# Shaping a minibinder for a bacterial peroxiredoxin

The target is a bacterial thioredoxin-dependent peroxiredoxin: MPSTYSVFMPAQPSPAQPSPSQPRVLKIPSKAPAFTLLDQQGDKVKLSGFLGRKVLIFFYPKASTPGCTTQACGLRDIASEIGDTVIIGISPDLPAKLQRFDEQQSLGFTLLSDPEHLVAEKYGVWAEKKLYGKVYMGVVRSAFLIGETGKLEQVWYKISPKDTPTKLLKALSASATD

The starting design is a helical minibinder of 63 residues: DLKRRIFEMFKKNPEDLSDEELEKAYDMFKEYIKEQGVNLTEEEEEELYDMDLNDLFDIVFGQ

The two are predicted to dock like this:
């Protein structure tokens, strides 16, 4: 039976809700918000399917852009250093775009399609952005480390592309309490 | 000028650009924005390199 909460305490649906420009911060050690999304092959992937392994989720704005490529390739490059930790990238891109990104950069890990931003909202990373005097909504680059039991161990809001691999490695070292 | 060069680049399909050509495209947008008197913050500069090129084109040249 699920606990008191069916999902990580979502914002109230109507009045007094934080606006999209005020992203929520998930608390540690709360349960990571559940999801089912399509991967780059079009297959359904559930977060709960990874229980028993740590999961690094990174949210990024747009596949195949230089910033997102730097982040994804940096994580690819440390694959031999992270044991059986699962890497999952999530963006609004459709599966076909994600498949091309994976192939072009030889990423070799799971990319998930969140085209309606629903999972980004559950994780508190869909927020207001500005560029060239224009205001729009988008994914704020963030990463989340989830333990073997599905509970959050680290939350990195507004992480830089180059910092993501370093932060993961440090967090994995710290969780090795010996 | 940079505007003309950007428009010429967009006559090609952005999906056909090499990684080097993509990087140059983003660099040209950054320089064009600077030429228009806009100084991007570090955060805005990171955002620039995270945008789909078509969306970036619309933000810079569209209404």
């Amino acid at each position: 039976m699920p606990s008191t909460y069916s999902v990580f305490m979502p914002a109230q649906p109507s009045p007094a809700q934080p606006s999209p420009s005020q992203p929520r911060v998930l608390k540690i050690p709360s349960k990571a918000p559940a999801f089912t999304l399509l991967d780059q092959q079009g297959d359904k992937v559930k977060l709960s399917g990874f229980l028993g392994r740590k999961v690094l989720i990174f949210f990024y704005p747009k596949a195949s852009t230089p910033g997102c490529t730097t982040q994804a390739c940096g994580l690819r490059d440390i694959a031999s250093e992270i044991g059986d930790t699962v890497i999952i990238g999530i963006s609004p891109d459709l599966p076909a775009k994600l498949q091309r990104f994976d192939e072009q950069q030889s990423l070799g890990f799971t990319l998930l399609s969140d085209p309606e931003h629903l999972v980004a909202e559950k994780y508190g990373v869909w927020a207001e952005k500005k560029l060239y005097g224009k205001v729009y909504m988008g994914v704020v680059r963030s990463a989340f480390l989830i333990g073997e039991t599905g509970k959050l161990e680290q939350v990195w809001y507004k992480i830089s592309p180059k910092d993501t691999p370093t932060k993961l490695l440090k967090a994995l070292s710290a969780s090795a309490t010996d | 000028d940079l505007k003309r060069r950007i428009f010429e680049m967009f006559k090609k399909n952005p999906e056909d650009l090499s990684d080097e050509e993509l990087e140059k495209a983003y660099d040209m947008f950054k320089e064009y924005i600077k030429e228009q008197g806009v100084n991007l913050t570090e955060e805005e500069e990171e955002e620039l390199y995270d945008m789909d090129l078509n969306d970036l084109f619309d933000i810079v040249f569209g209404q």

On the target, Pro61 and Pro66 offer nonpolar rings near the backbone groups of Gly67 and Cys68. Leu131, Tyr132 and Tyr136 form a hydrophobic patch, while Lys129, Arg141 and Lys158 supply positive charge. The binder meets this site chiefly through its third helix, helped by the neighboring helices and loops.

All structures and binding effects described here come from calculation, not experiment. Each mutant is built on the best design so far, the incumbent, and compared with it. Substitutions come in pairs, so their individual roles can only be inferred.

## 1. Positions 47 and 50

Aspartate in place of Glu47, with asparagine in place of Asp50, is predicted to be damaging. The shorter Asp47 keeps the salt bridge to the target's Lys129 but no longer lies against Leu131 and Tyr136. Asn50 gives up contact with target Pro61 and reduces a salt bridge with Arg141 to a hydrogen bond. Lost nonpolar contact is a plausible cost.

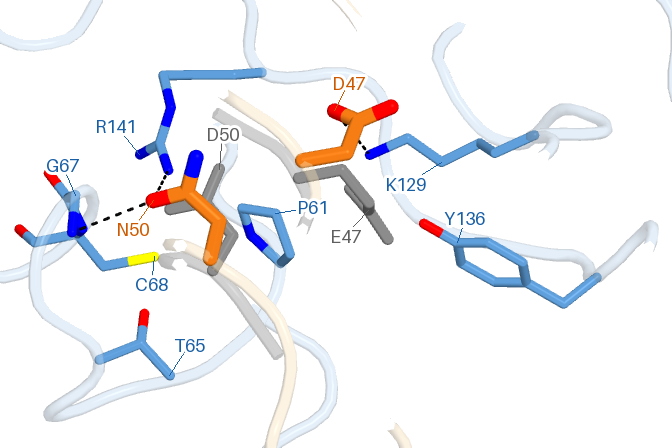
Asp47 and Asn50 near target Lys129, Tyr136 and Arg141, with old side chains gray, new ones orange and target residues blue. Only one of the repeated predictions is pictured each time, with dashes for its possible hydrogen bonds; only those that persist from model to model count as bonds in the text.

## 2. Positions 44 and 48

With arginine in place of Glu44 and valine in place of Leu48, the predicted effect is strongly negative. No reliable binding arrangement emerges, although both original residues only graze the target around Leu131. Arginine may be repelled by nearby target lysines, and the β-branched valine may weaken the binder's helix.

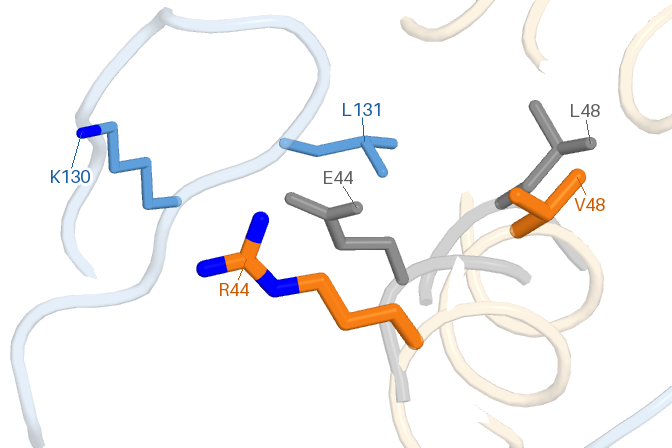
Arg44 and Val48 beside target Lys130 and Leu131.

## 3. Positions 46 and 50

Aspartate in place of Glu46 and serine in place of Asp50 are together predicted to stabilize the complex. Ser50 retains contact with the target's Pro61 and hydrogen-bonds to Arg141, suggesting that a small polar group can serve here without a charge. Residue 46 remains peripheral, while the binder's Ile59 gains contact with target Leu131. This mutant becomes the incumbent.

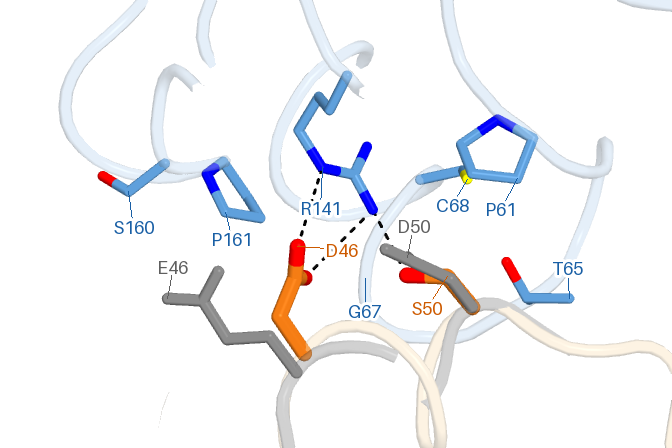
Asp46 and Ser50 with target Pro61, Arg141 and Pro161.

## 4. Positions 47 and 50

Serine in place of Glu47, paired with phenylalanine in place of Ser50, is predicted to be severely damaging. The binder cannot be placed with confidence. Serine is probably too short to reproduce glutamate's contacts with target Lys129 and Tyr136, and a phenyl ring may not fit beside Pro61 and Arg141.

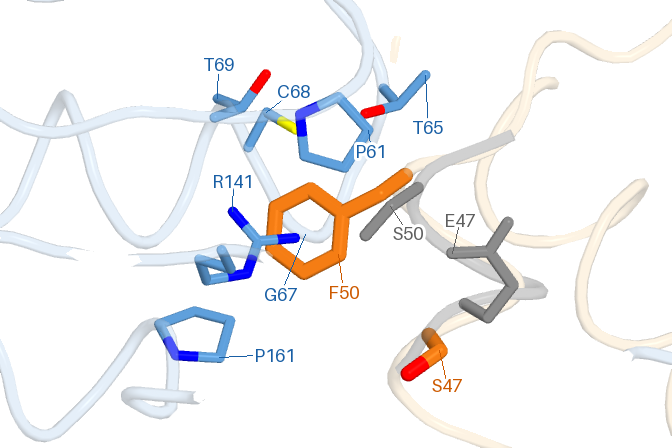
Ser47 and Phe50 laid onto the incumbent's pose, with target Pro61, Cys68 and Arg141.

## 5. Positions 26 and 46

This mutant carries arginine in place of Tyr26 and tyrosine in place of Asp46, and is predicted to destabilize the complex greatly. Its docking is uncertain, leaving only the old contacts as clues. The pair removes an aromatic ring from the target's Pro66 and replaces a small acid near Arg141 with a bulky group. Either could be responsible.

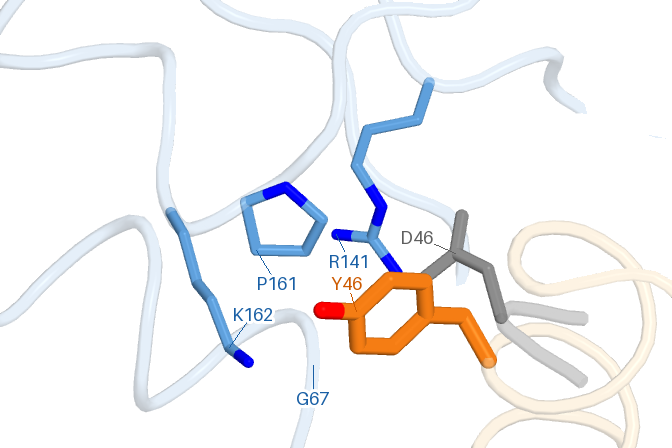
Tyr46 near target Arg141, Pro161 and Lys162.

## 6. Positions 33 and 46

Valine in place of Ile33, with threonine in place of Asp46, is predicted to be tolerated. Val33 still meets the target's Tyr132, and Thr46 rests against Pro161. The binder's Ser50 and Ile59 lose contact with target Pro61 and Leu131, respectively, so gains and losses may cancel. The incumbent stays.

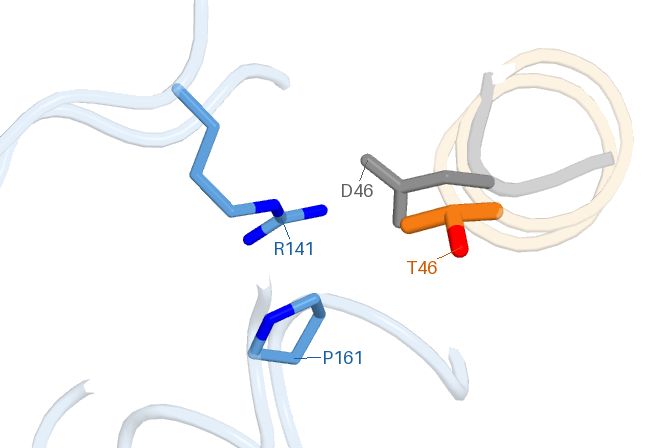
Thr46 beside target Arg141 and Pro161.

## 7. Positions 50 and 58

For proline in place of Ser50 and tryptophan in place of Asp58, the predicted effect is large and negative, with no dependable model of the complex. Asp58 only skims the target's Lys134, so suspicion falls on proline, which removes the hydroxyl that bonds to Arg141 and tends to disrupt helices.

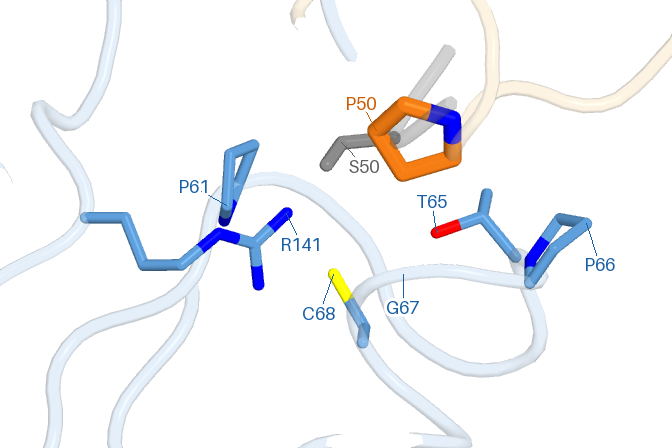
Pro50 among target Pro61, Gly67, Cys68 and Arg141.

## 8. Positions 43 and 46

Phenylalanine in place of Glu43 and serine in place of Asp46 are predicted to destabilize the complex. Phe43 lies against the target's Lys158 but cannot form glutamate's salt bridge, a likely penalty. Ser46 makes little contact. Farther along the helix, the binder's Glu47 loses both its hydrogen bond and its packing with target Tyr136.

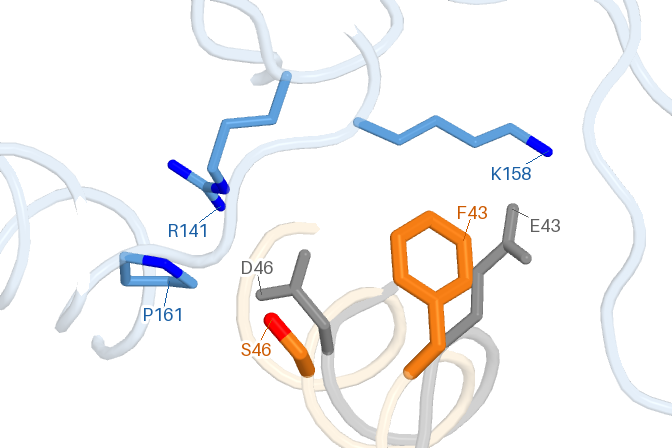
Phe43 and Ser46 with target Arg141, Lys158 and Pro161.

## 9. Positions 52 and 58

Glycine in place of Asp52, together with arginine in place of Asp58, is predicted to be advantageous. The contacts do not explain why: Gly52 forfeits a salt bridge to the target's Lys62, and Arg58 finds no lasting partner. Glycine may let its loop turn with less strain. Both substitutions are carried forward.

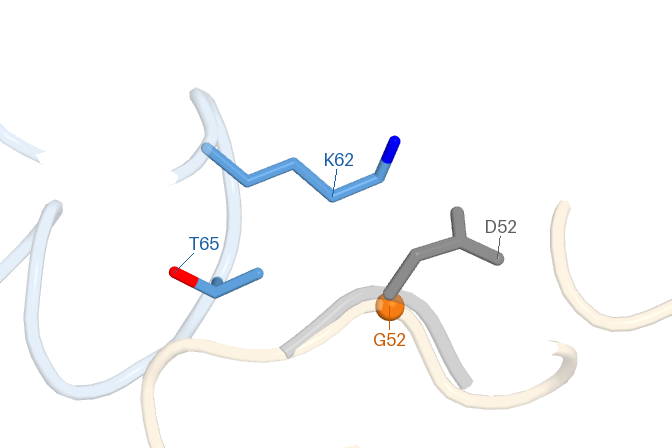
Gly52 near target Lys62 and Thr65.

## 10. Positions 44 and 47

With isoleucine in place of Glu44 and arginine in place of Glu47, the complex is predicted to be sharply destabilized. No convincing bound orientation is found. Two acids disappear from a lysine-rich stretch of the target, and a positive charge replaces the partner of its Lys129, making repulsion a reasonable explanation.

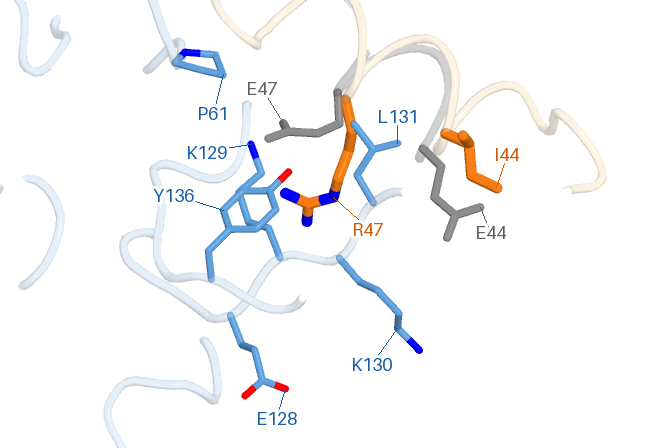
Ile44 and Arg47 superimposed on the incumbent's pose, beside target Lys129, Lys130 and Leu131.

## 11. Positions 23 and 47

The predicted effect of leucine in place of Glu23 and asparagine in place of Glu47 is positive. Leu23 settles against the target's Pro66, which glutamate hardly reaches. Asn47 surrenders the salt bridge and the contacts with target Leu131 and Tyr136, but hydrogen-bonds to Lys129 and the backbone of Lys130. The binder's Leu40 also meets target Leu131. The new packing and hydrogen bonds apparently outweigh the losses, and this mutant takes over as incumbent.

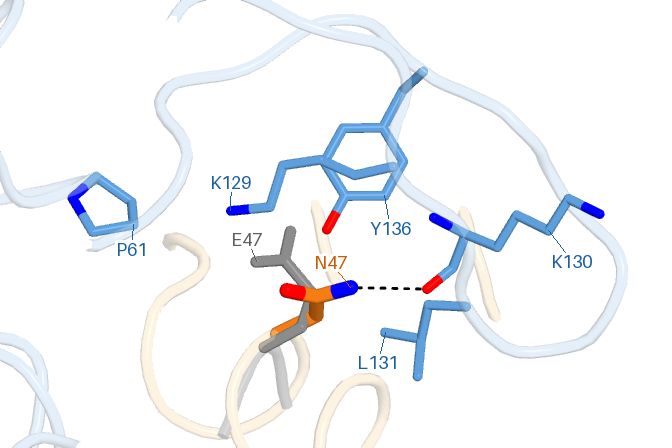
Asn47 with target Lys129, Lys130, Leu131 and Tyr136.

## 12. Positions 19 and 34

Glutamate in place of Asp19 and histidine in place of Lys34 are predicted to be roughly neutral. Either acid at position 19 hydrogen-bonds to the target's Gln105, and neither residue at 34 engages the target consistently. The incumbent is retained.

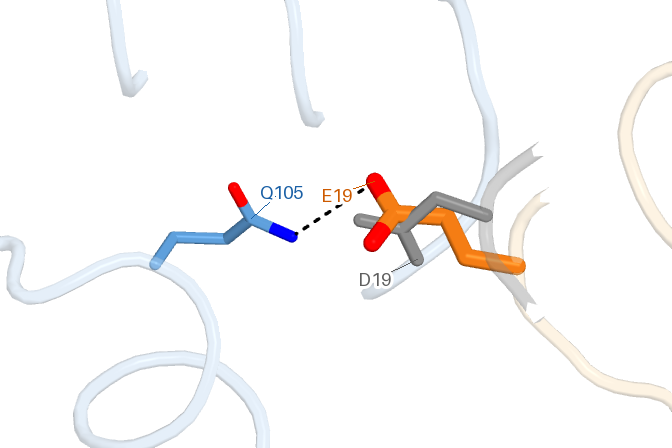
Glu19 beside target Gln105.

## 13. Positions 19 and 59

A mutant with asparagine in place of Asp19 and leucine in place of Ile59 is predicted to be tolerated, without displacing the incumbent. Asn19 loses the hydrogen bond to target Gln105. Leu59 preserves its backbone bond to target Lys134 and adds packing against Tyr132 and Tyr136, perhaps compensating.

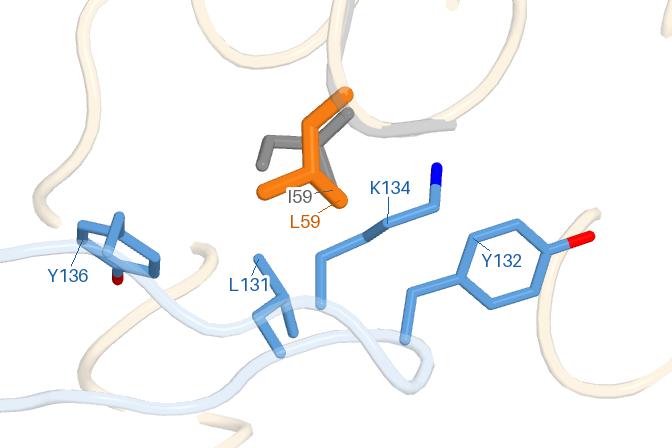
Leu59 among target Leu131, Tyr132, Lys134 and Tyr136.

## 14. Positions 49 and 58

Little change is predicted for histidine in place of Tyr49 and glutamate in place of Arg58, and neither is kept. His49 maintains the packing against target Pro66 and the backbone bond to Gly67. It adds a hydrogen bond to target Thr65, while the binder's Ser50 loses its bond to Arg141. Residue 58 stays marginal, and its tolerance of charge reversal hints that Gly52 matters more in mutant 9.

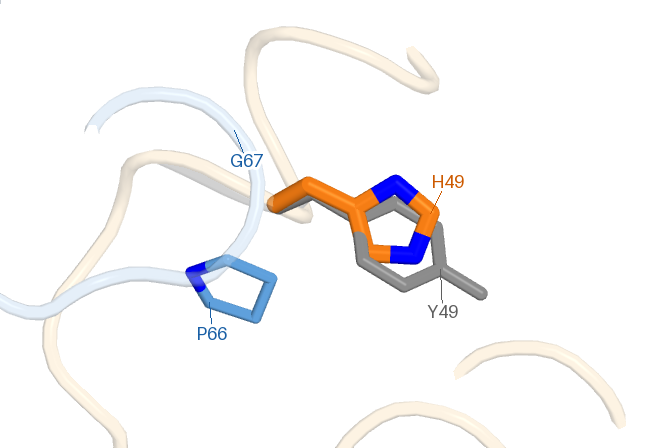
His49 next to target Pro66 and Gly67.

## 15. Positions 33 and 47

Tyrosine in place of Ile33, with tryptophan in place of Asn47, is predicted to be highly damaging. Both rings find partners on the target: Tyr33 meets Leu131 and Tyr132, and Trp47 meets Pro61 and Lys129. However, asparagine's hydrogen bonds vanish, and the binder's Gln36, Leu48 and Ile59 lose contacts with the hydrophobic patch. The added bulk may displace these neighbors.

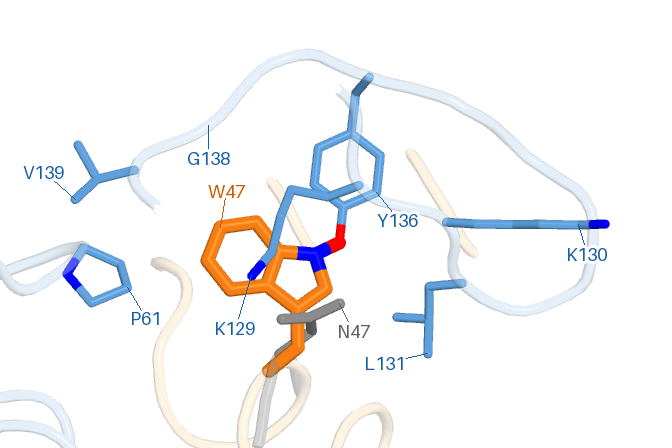
Trp47 with target Pro61, Lys129, Lys130 and Leu131.

## 16. Positions 43 and 50

Aspartate in place of Glu43 and tyrosine in place of Ser50 have a strongly negative predicted effect, leaving the binder's placement unresolved. The shorter acid may reach target Lys158 less easily, but the resemblance to mutant 4 points toward an aromatic ring crowding Pro61 and Arg141.

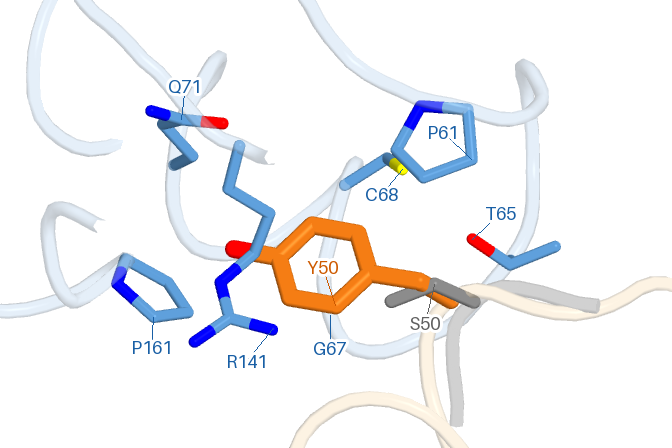
Tyr50 among target Pro61, Cys68, Gln71 and Arg141.

## 17. Positions 47 and 59

Tryptophan in place of Asn47, now with glutamine in place of Ile59, is predicted to destabilize the complex. Trp47 spreads over target Pro61, Lys129, Leu131 and Tyr136, and Gln59 adds a hydrogen bond to the Leu131 backbone. These gains seem not to repay the loss of asparagine's hydrogen bonds and of the contact between binder Met51 and target Leu131.

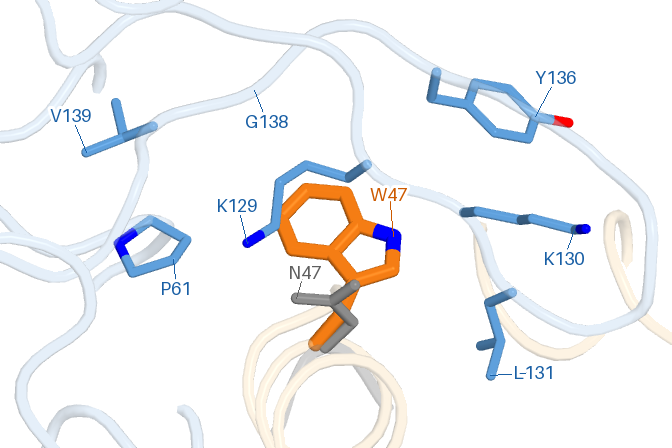
Trp47 beside target Pro61, Lys129, Leu131 and Tyr136.

## 18. Positions 40 and 43

With arginine in place of Leu40 and aspartate in place of Glu43, the predicted effect is negative. Arg40 abandons leucine's contact with the target's Leu131. Asp43 keeps the salt bridge to target Lys158 but no longer packs against it, suggesting that nonpolar contact matters alongside charge.

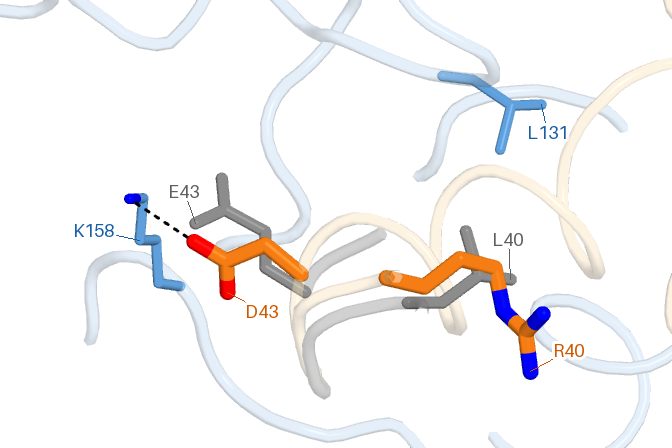
Arg40 and Asp43 with target Leu131 and Lys158.

## What the target asks of a binder

The best design overall is mutant 11: DLKRRIFEMFKKNPEDLSDEELLKAYDMFKEYIKEQGVNLTEEEEDNLYSMGLNDLFRIVFGQ

It differs from the start by Leu23, Asp46, Asn47, Ser50, Gly52 and Arg58. Together these are predicted to stabilize the complex greatly, and the interface is modelled with confidence.

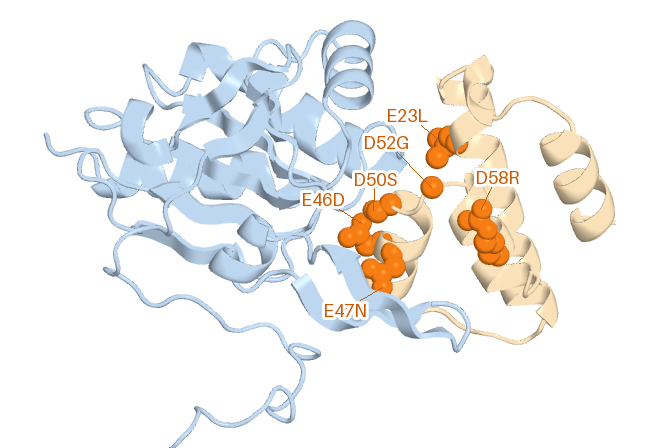
The final complex, with the target pale blue, the binder pale orange and side chains that differ from the start as orange spheres.

The predictions favor compact polar residues at the center of the binder's third helix. Ser50 suits the space by target Pro61 and Arg141, and Asn47 hydrogen-bonds to target Lys129 and Lys130. Glu43 has both the charge and the length to engage target Lys158. Asp46 pairs with target Arg141 in the final model, although threonine appears acceptable in an earlier design.

Around this center, the predictions favor nonpolar packing. The binder's Leu23, Tyr26 and Tyr49 cover target Pro66, while its Ile33, Val38, Leu40, Leu48, Met51, Ile59 and Val60 enclose the patch around Leu131 and Tyr132. Backbone hydrogen bonds from binder positions 49 and 59 secure each side. Binder positions 19, 34 and 58 appear more permissive.

The substitutions to avoid, each judged only as part of a pair, are aromatic rings or proline at 50, tryptophan or arginine at 47, tyrosine at 46, a shortened or missing acid at 43, and arginine at 26, 40 or 44. Extra bulk that adds contacts at the expense of existing hydrogen bonds and packing is predicted to be a poor exchange.